# Reading a Minibinder Interface on a Paraburkholderia Cupin Domain

The target is a cupin domain from Paraburkholderia.

Target sequence: MIQMIDIGAVAGDTPEGYSNKVLTSVNDHDVHLSVMDAPFFWHFHPDSDETFFVVEGALTIEFEDGSIDLQAGQLLTVPAGTRHRTRPVGARSVNLTVEKKDATTVQCDAPPHRTARLD

Starting design, the first reference: MEITLEIAEALLKLKGTKKIIVNTLDEAENLAKHAYPNDPSEIYEYRDEDGKIKYLVVIERSSQ

Here is the predicted structure of the unmutated complex.
């Protein structure tokens, strides 16, 4: 059935913290709504790219060697196997993500390069 | 539910599921309850190839 999805309405019903919900599917990929008011853990997807599109607020995506802030209307694809962490820039972000239906998420440790040097 | 590493590897190949591997039961339960509240899920405990305890959350994909 063809149905319009009001992302604002769906996001408004979301409890505090991280929430993820499949909104719709395109072939062997899912479009997820990700609503967050706190950081998600460091992880990677060995078997799927993951595209982020910010709908409301702003999102920081942290990588081993830096980070990128996405504003509403901006999009970025994280390649499979890339360790990353996401967090809202402010109090809350509402994001779409796209990845394979069978995607795996593997929690990993924060990057070791934050360790103090010889100082 | 406790499973062997061989069973965990088989579950990782299941079609039509999201698979999430985390280090603690609390994180696994939080994901099942709060991050994917509308999708049926199961939590499995296993030891990885290094002997470390891991938790595999298998989430059935649903449009609703």
């Amino acid at each position: 059935m063809i149905q319009m999805i009001d992302i604002g309405a769906v996001a408004g019903d979301t409890p505090e913290g991280y929430s993820n919900k499949v909104l719709t599917s395109v072939n062997d990929h899912d479009v997820h709504l990700s609503v967050m008011d706190a950081p998600f853990f460091w992880h990677f997807h060995p078997d799927s790219d993951e595209t982020f599109f910010v709908v409301e607020g702003a999102l920081t995506i942290e990588f081993e060697d830096g980070s990128i802030d996405l504003q509403a209307g901006q999009l970025l694809t994280v390649p499979a196997g890339t360790r990353h962490r996401t967090r809202p820039v402010g109090a809350r972000s509402v994001n779409l993500t796209v990845e394979k239906k069978d995607a795996t998420t593997v929690q990993c440790d924060a990057p070791p390069h934050r360790t103090a040097r010889l100082d | 539910m406790e499973i062997t590493l061989e069973i965990a590897e088989a579950l990782l190949k299941l079609k039509g599921t999201k698979k999430i591997i985390v280090n603690t039961l609390d994180e696994a339960e939080n994901l099942a309850k709060h991050a994917y509240p509308n999708d049926p899920s199961e939590i499995y405990e296993y030891r990885d190839e290094d002997g470390k305890i891991k938790y595999l959350v298998v989430i059935e994909r649903s449009s609703q």

Every structure and every binding outcome below comes from a structure prediction model; none was measured in a laboratory.

## The first strand and arginine 61

Identify the impact on binding strength of two swaps made together: isoleucine 20 to valine and glutamate 27 to glutamine.

Prediction: binding strength is about unchanged, so the starting design stays the reference. Ile20, in the binder's first strand, packs on the target's Thr105, and Val20 does the same. Glu27, in the second helix, hydrogen-bonds to the target's Gln107, while Gln27 only grazes Gln107 and Phe41. Valine is also small and greasy, which probably explains why the strand contact survives. The helix hydrogen bond seems to matter little here.

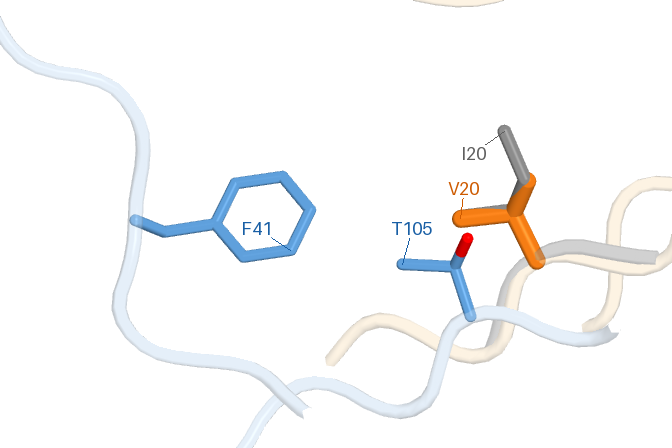
Close-up of isoleucine 20 to valine with the target's Phe41 and Thr105; the old side chain is gray, the new one orange and the target's residues blue. Here and below, any dashes link polar atoms that lie close in one sampled model; the text counts only contacts that most of the models share.

Is binding gained or reduced with isoleucine 21 to threonine plus arginine 61 to methionine?

Prediction: reduced, by a large margin; the reference stands. Ile21 packs on the target's Val106 and pairs through its backbone with Thr105 and Gln107. Thr21 keeps the pairing but loses the packing. Arg61, in a loop near the binder's end, forms a salt bridge with the target's Asp30, hydrogen-bonds to Ser25 and lies against Lys101. Met61 packs on the target's Val22 instead. Nearby, the binder's Lys18 loses its own salt bridge with Asp30 and its hydrogen bonds to His32 and the backbone of Lys100, though Lys15 gains packing on Asp102. A likely factor is that uncharged methionine cannot pair with Asp30, but the two swaps are not separated.

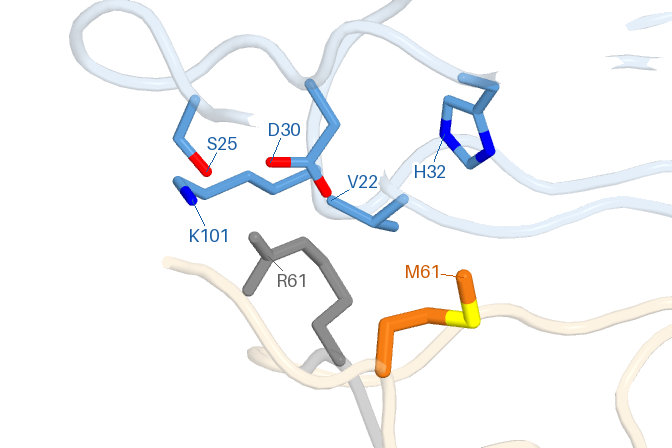
Close-up of arginine 61 to methionine with the target's Val22, Ser25, Asp30, His32 and Lys101.

Is binding impaired by isoleucine 20 to lysine together with arginine 61 to lysine?

Prediction: yes, badly impaired, and the reference is kept. The model settles on no reliable pose for this mutant, so its new contacts are unknown. At stake are Ile20's packing on the target's Thr105 and Arg61's contacts with Ser25, Asp30 and Lys101. Lys61 would still carry a positive charge; the more suspicious change is perhaps Lys20, which puts a charge where a greasy side chain packs.

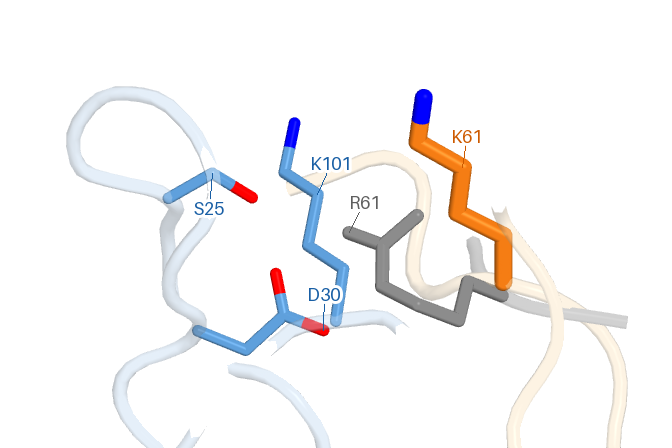
Close-up of arginine 61 to lysine, with the mutant laid onto the earlier design's pose, and the target's Ser25, Asp30 and Lys101.

Claim: the mutant carrying lysine 19 to phenylalanine, isoleucine 21 to leucine, asparagine 23 to aspartate and serine 63 to lysine is a better binder than the reference. Agree or disagree?

Prediction: disagree; it binds far worse, and the reference holds. Again the pose is unreliable. In the reference, Lys19 does several jobs in the first strand: its side chain hydrogen-bonds to the backbone of the target's Asp102 and packs on Thr104, while its backbone pairs with Ala103 and Thr105. Ile21 packs on Val106, Asn23 hydrogen-bonds to Gln107, and Ser63 makes only slight contact with Val22 and Leu23. Phenylalanine has no polar group to replace lysine's side-chain hydrogen bond, which may contribute, but four swaps at once leave the cause open.

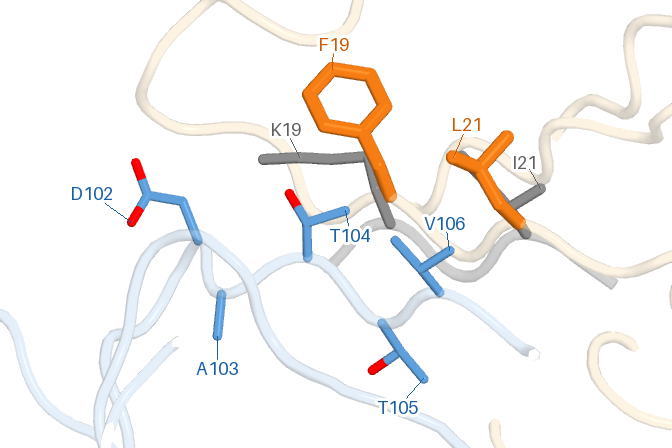
Close-up of lysine 19 to phenylalanine and isoleucine 21 to leucine with the target's Asp102, Ala103, Thr104, Thr105 and Val106.

## The turn after the strand

Say whether asparagine 23 to alanine with glutamate 27 to arginine hurts or helps the binder's binding to the target.

Prediction: it hurts, severely, so the reference does not change. Asn23 follows the first strand and meets the target's Gln107 through both its backbone and its side chain; Glu27 hydrogen-bonds to the same Gln107. The mutant's pose is too uncertain to show what replaces these contacts. Alanine offers neither a polar group nor much surface, a plausible weakness at position 23, though Arg27 could also be responsible.

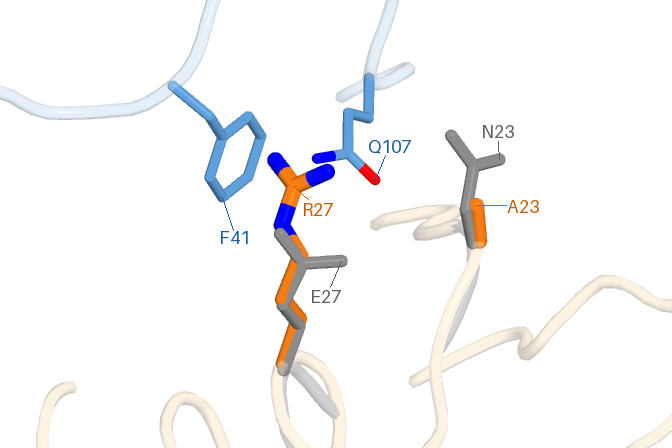
Close-up of asparagine 23 to alanine and glutamate 27 to arginine, with the mutant laid onto the earlier design's pose, and the target's Phe41 and Gln107.

Identify the impact on binding strength of asparagine 23 to leucine combined with serine 63 to aspartate.

Prediction: binding strength decreases, and the reference remains. The binder shifts on the target, and neither Leu23 nor Asp63 holds a steady contact. The shift also costs Lys18 its packing on the target's Lys101, Lys19 its backbone pairing with Ala103, and Leu31 its packing on Phe40. Leucine cannot replace asparagine's polar side-chain contact, which may loosen the turn, but the contacts do not show which swap moves the binder.

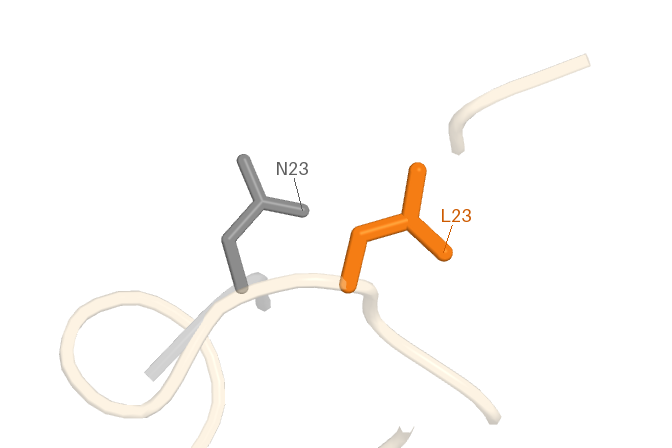
Close-up of asparagine 23 to leucine, with the old binder laid onto the new pose; no target residue is close enough to be drawn.

## Lysine 19 and the loops at either end

Is binding gained or reduced with glycine 16 to asparagine, lysine 19 to glutamine, tyrosine 36 to phenylalanine and asparagine 38 to glutamate?

Prediction: reduced; the reference is unchanged. Three positions fare well on contacts. Asn16 keeps the backbone hydrogen bond to the target's Asp102, Phe36 still packs on Asn20, and Glu38 gains a salt bridge with Lys21. Gln19, however, retains only the backbone pairing with Thr105, losing its contacts with Asp102, Ala103 and Thr104. Lys18 also stops packing on Lys101. Glutamine's shorter side chain may be a poor stand-in for lysine, and the new salt bridge does not appear to compensate.

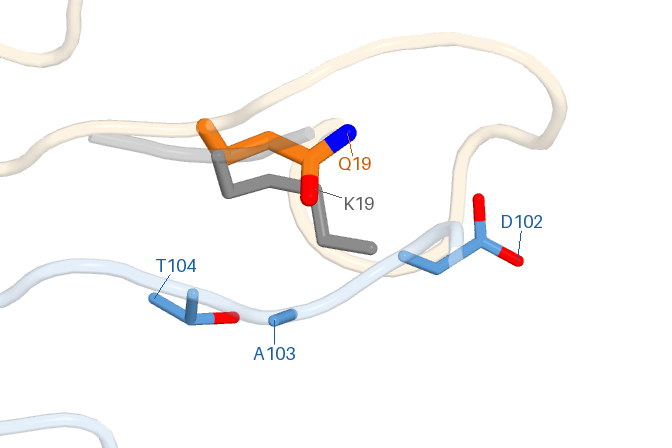
Close-up of lysine 19 to glutamine with the target's Asp102, Ala103 and Thr104.

Is binding impaired by the set lysine 15 to tyrosine, lysine 19 to glutamine, glutamate 27 to lysine and leucine 31 to phenylalanine?

Prediction: yes, strongly impaired, and the reference stays put. No trustworthy pose emerges. The reference has Lys15 lightly touching the target's Asp102, Lys19 bonded to that residue's backbone, Glu27 bonded to Gln107, and Leu31 packed on Phe40 and Phe41. The swaps at 15 and 19 each remove a positive charge near acidic Asp102, which may weaken that corner. Their separate effects cannot be told apart.

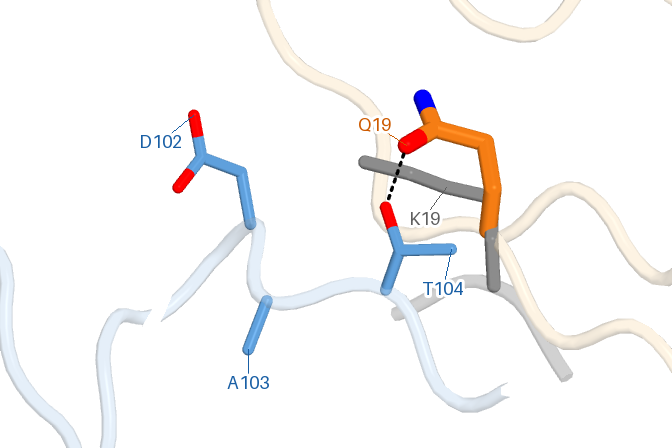
Close-up of lysine 19 to glutamine, from the set of four swaps, with the target's Asp102, Ala103 and Thr104.

## Salt bridge, strand and helix

Claim: the mutant with glutamate 27 to histidine and arginine 61 to aspartate is a better binder than the reference. Agree or disagree?

Prediction: disagree; it binds far worse, leaving the reference in place. The mutant's pose is not dependable. Arg61 pairs with the target's Asp30 in the reference; Asp61 would set a negative charge near another negative charge, and that repulsion is a likely contributor. His27 also replaces the hydrogen bond from Glu27 to Gln107 with something the model cannot place.

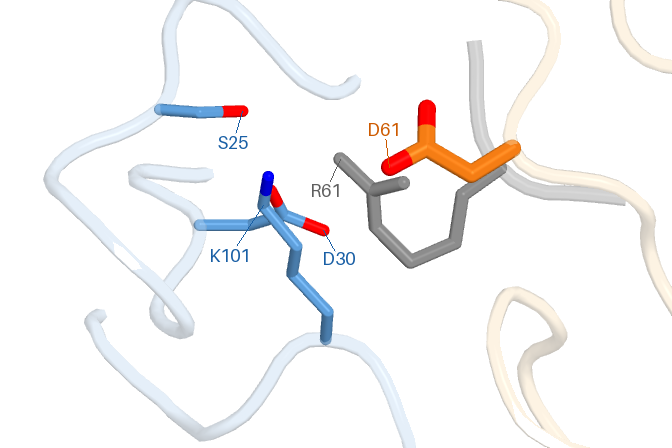
Close-up of arginine 61 to aspartate, with the mutant laid onto the earlier design's pose, and the target's Ser25, Asp30 and Lys101.

Say whether leucine 12 to glutamate, lysine 19 to proline, isoleucine 21 to glutamate and glutamate 27 to alanine, taken together, hurt or help binding.

Prediction: they hurt, by a large margin, and the reference survives. The model has no confidence in where this mutant sits. Leu12, in the first helix, only brushes the target's Thr104, but Lys19 and Ile21 belong to the strand that pairs with the target, and Glu27 bonds to Gln107. Glu21 would place a charge where isoleucine packs on Val106, a probable penalty among several possible ones.

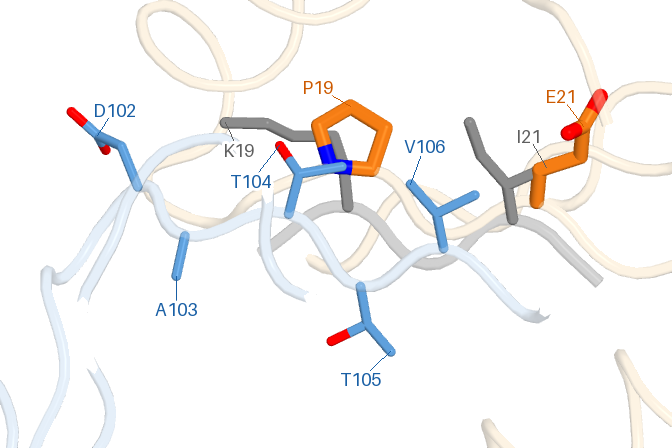
Close-up of lysine 19 to proline and isoleucine 21 to glutamate, with the mutant laid onto the earlier design's pose, and the target's Asp102, Ala103, Thr104, Thr105 and Val106.

Identify the impact on binding strength of leucine 31 to proline with arginine 61 to lysine.

Prediction: binding strength decreases; the reference is retained. Lys61 keeps the salt bridge with the target's Asp30, packs on Val22 and hydrogen-bonds to the backbone of Lys101, but gives up Ser25. Pro31 loses leucine's packing on Phe40 and Phe41. Lys18 also drops its contacts with Asp30, His32 and the backbone of Lys100. Since Lys61 preserves the charge, the smaller Pro31 may account for part of the loss.

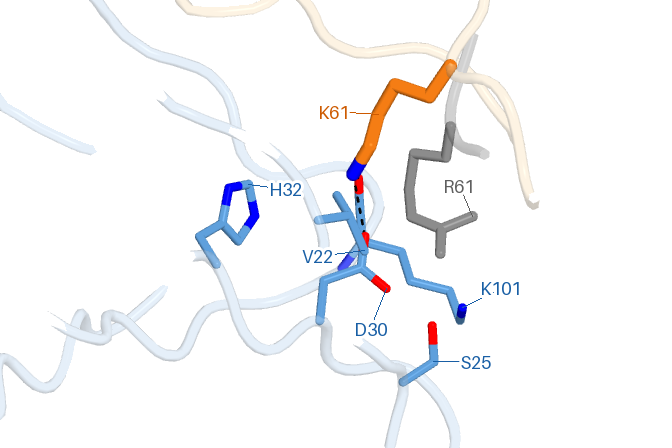
Close-up of arginine 61 to lysine with the target's Val22, Ser25, Asp30, His32 and Lys101.

## The helix face and the far loop

Is binding gained or reduced with asparagine 23 to phenylalanine and glutamate 27 to methionine?

Prediction: gained. This mutant becomes the new reference, carrying both swaps forward. Phe23 keeps the backbone hydrogen bond to the target's Gln107 and exchanges the side-chain one for packing on Gln107, Cys108 and Asp109. Met27 gives up its predecessor's bond to Gln107 and packs on Phe41. There are costs: Gly16 loses its backbone bond to Asp102, and Lys18 its contacts with Asp30 and His32. The larger greasy side chains probably cover enough extra surface to outweigh them, though the pair's shares are not separated.

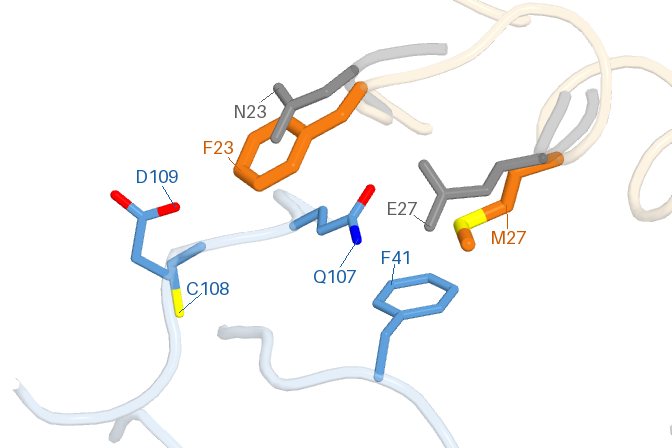
Close-up of asparagine 23 to phenylalanine and glutamate 27 to methionine with the target's Phe41, Gln107, Cys108 and Asp109.

Is binding impaired by adding lysine 18 to glutamine, asparagine 30 to tryptophan, proline 37 to histidine and asparagine 38 to histidine?

Prediction: not at all; it is enhanced. All four swaps join Phe23 and Met27 in the new reference. Lys18 had a salt bridge with the target's Glu99, hydrogen bonds to the backbone of Lys100 and Lys101, and packing on Lys101; Gln18 makes only light contacts. Elsewhere there are gains. Trp30, in the second helix, packs on Tyr18 and Phe40, His37 on Pro15, and His38 on Lys21, all from positions that had no steady contact. Gly16 regains its bond to Asp102, and Ala35 its contacts with Tyr18 and Asn20. An aromatic tryptophan suits aromatic neighbors, a likely part of the gain.

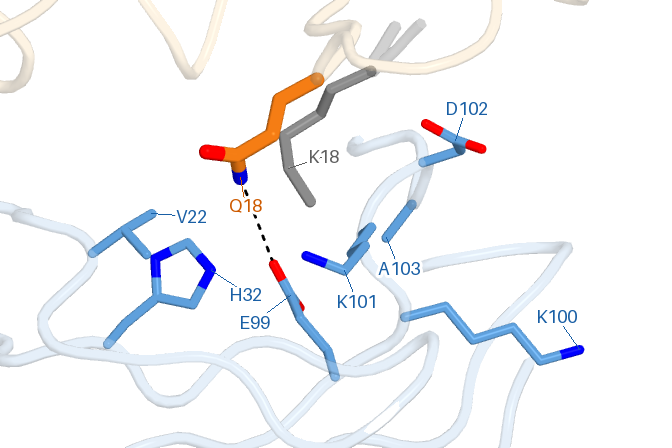
Close-up of lysine 18 to glutamine with the target's Val22, His32, Glu99, Lys100, Lys101, Asp102 and Ala103.

## Back to the strand and helix

Claim: the mutant with leucine 12 to tyrosine and lysine 19 to tyrosine is a better binder than the reference. Agree or disagree?

Prediction: disagree; it binds far worse, so the reference keeps its place. Tyr12 still only skims the target's Thr104. Tyr19 keeps the backbone pairing with Thr105 but loses Ala103, Thr104 and the bond to Asp102's backbone. Farther away, Trp30 leaves Phe40, Tyr36 loses its hydrogen bond to Asn20, and Arg61 its salt bridge with Asp102. Bulky, uncharged tyrosine seems a poor substitute for lysine at 19.

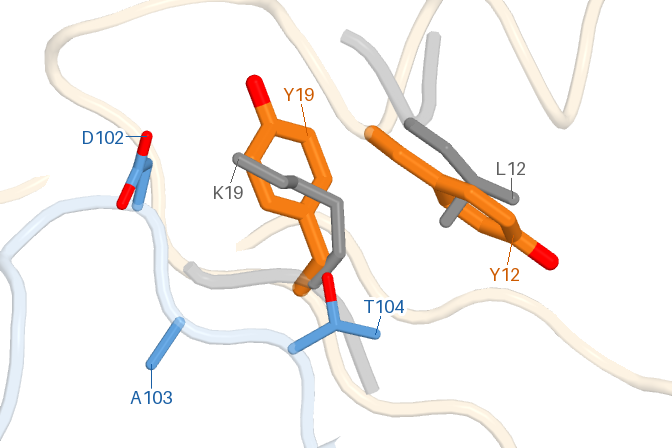
Close-up of leucine 12 to tyrosine and lysine 19 to tyrosine with the target's Asp102, Ala103 and Thr104.

Say whether leucine 31 to phenylalanine plus alanine 35 to valine hurts or helps binding.

Prediction: it hurts, and the reference is not replaced. Locally little is lost: Phe31 still packs on the target's Phe40 and Phe41, and Val35 keeps Tyr18 and Asn20 while adding Ser19. The losses lie elsewhere, in Tyr36's hydrogen bond to Asn20 and Arg61's bonds to Asp102 and the backbone of Lys101. Both new side chains are larger, so crowding may disturb the fit, but the contacts do not prove it.

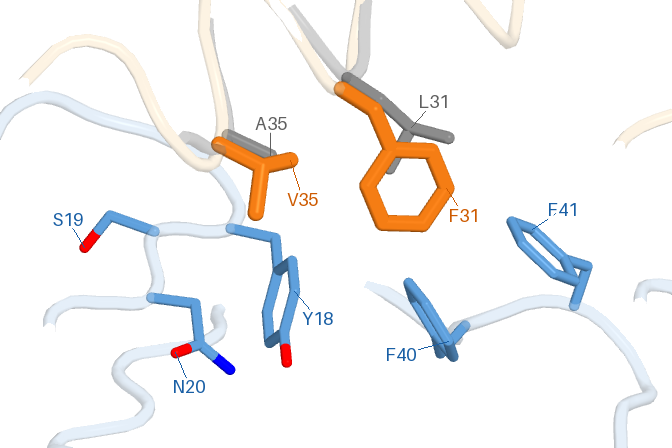
Close-up of leucine 31 to phenylalanine and alanine 35 to valine with the target's Tyr18, Ser19, Asn20, Phe40 and Phe41.

Identify the impact on binding strength of leucine 12 to phenylalanine with lysine 19 to phenylalanine.

Prediction: binding strength decreases greatly, and the reference stands. Phe12 has no steady contact with the target. Phe19 keeps only the backbone pairing with Thr105, losing Ala103, Thr104 and the hydrogen bond to Asp102's backbone. As a purely greasy side chain, phenylalanine cannot remake that bond, a plausible part of the loss.

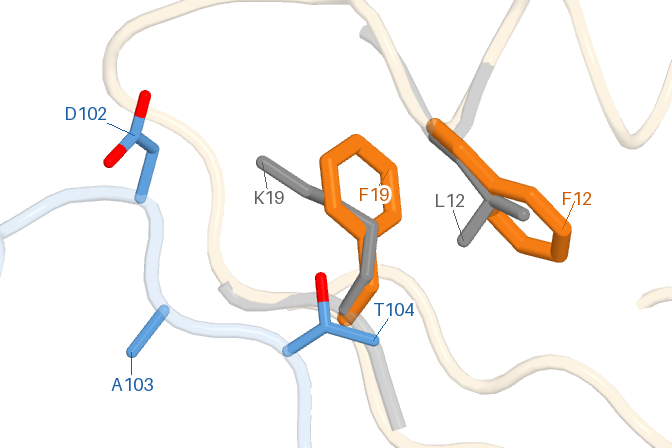
Close-up of leucine 12 to phenylalanine and lysine 19 to phenylalanine with the target's Asp102, Ala103 and Thr104.

## The best design and what this target wants

The overall best is the mutant that combines Gln18, Phe23, Met27, Trp30, His37 and His38. It is predicted to bind far better than the starting design.

Final design: MEITLEIAEALLKLKGTQKIIVFTLDMAEWLAKHAYHHDPSEIYEYRDEDGKIKYLVVIERSSQ

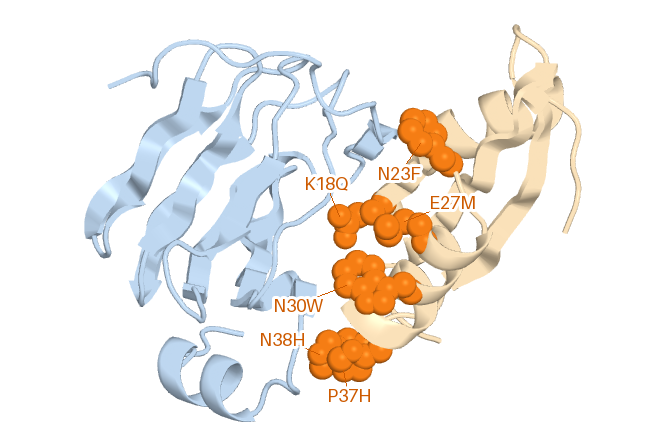
The whole final complex, with the target pale blue, the binder pale orange and the side chains that differ from the start as orange spheres.

The predictions favor a binder strand that pairs with the target's Ala103 to Gln107. Within it, position 19 is best left as lysine: phenylalanine, glutamine, proline and tyrosine all appear only in weaker mutants, though never alone. Position 20 tolerates valine, while lysine there accompanies a large loss. Position 21 seems to want isoleucine, since threonine, leucine and glutamate all come with large losses.

At position 23 the favored side chain is a large aromatic one. Phenylalanine arrives with a gain, whereas alanine, leucine and aspartate arrive with losses. On the second helix, greasy side chains suit the target's Tyr18, Phe40 and Phe41: methionine at 27, tryptophan at 30, leucine at 31. Bigger is not always better, because phenylalanine at 31 appears only in weaker mutants.

Arginine at 61 looks worth keeping for the target's Asp30. Aspartate there is best avoided, and even lysine, which keeps the charge, brings no gain in either mutant that carries it. Histidines at 37 and 38 and glutamine at 18 belong to the best design, but their individual worth is untested. Most swaps came in company, so these preferences are leads to test one at a time.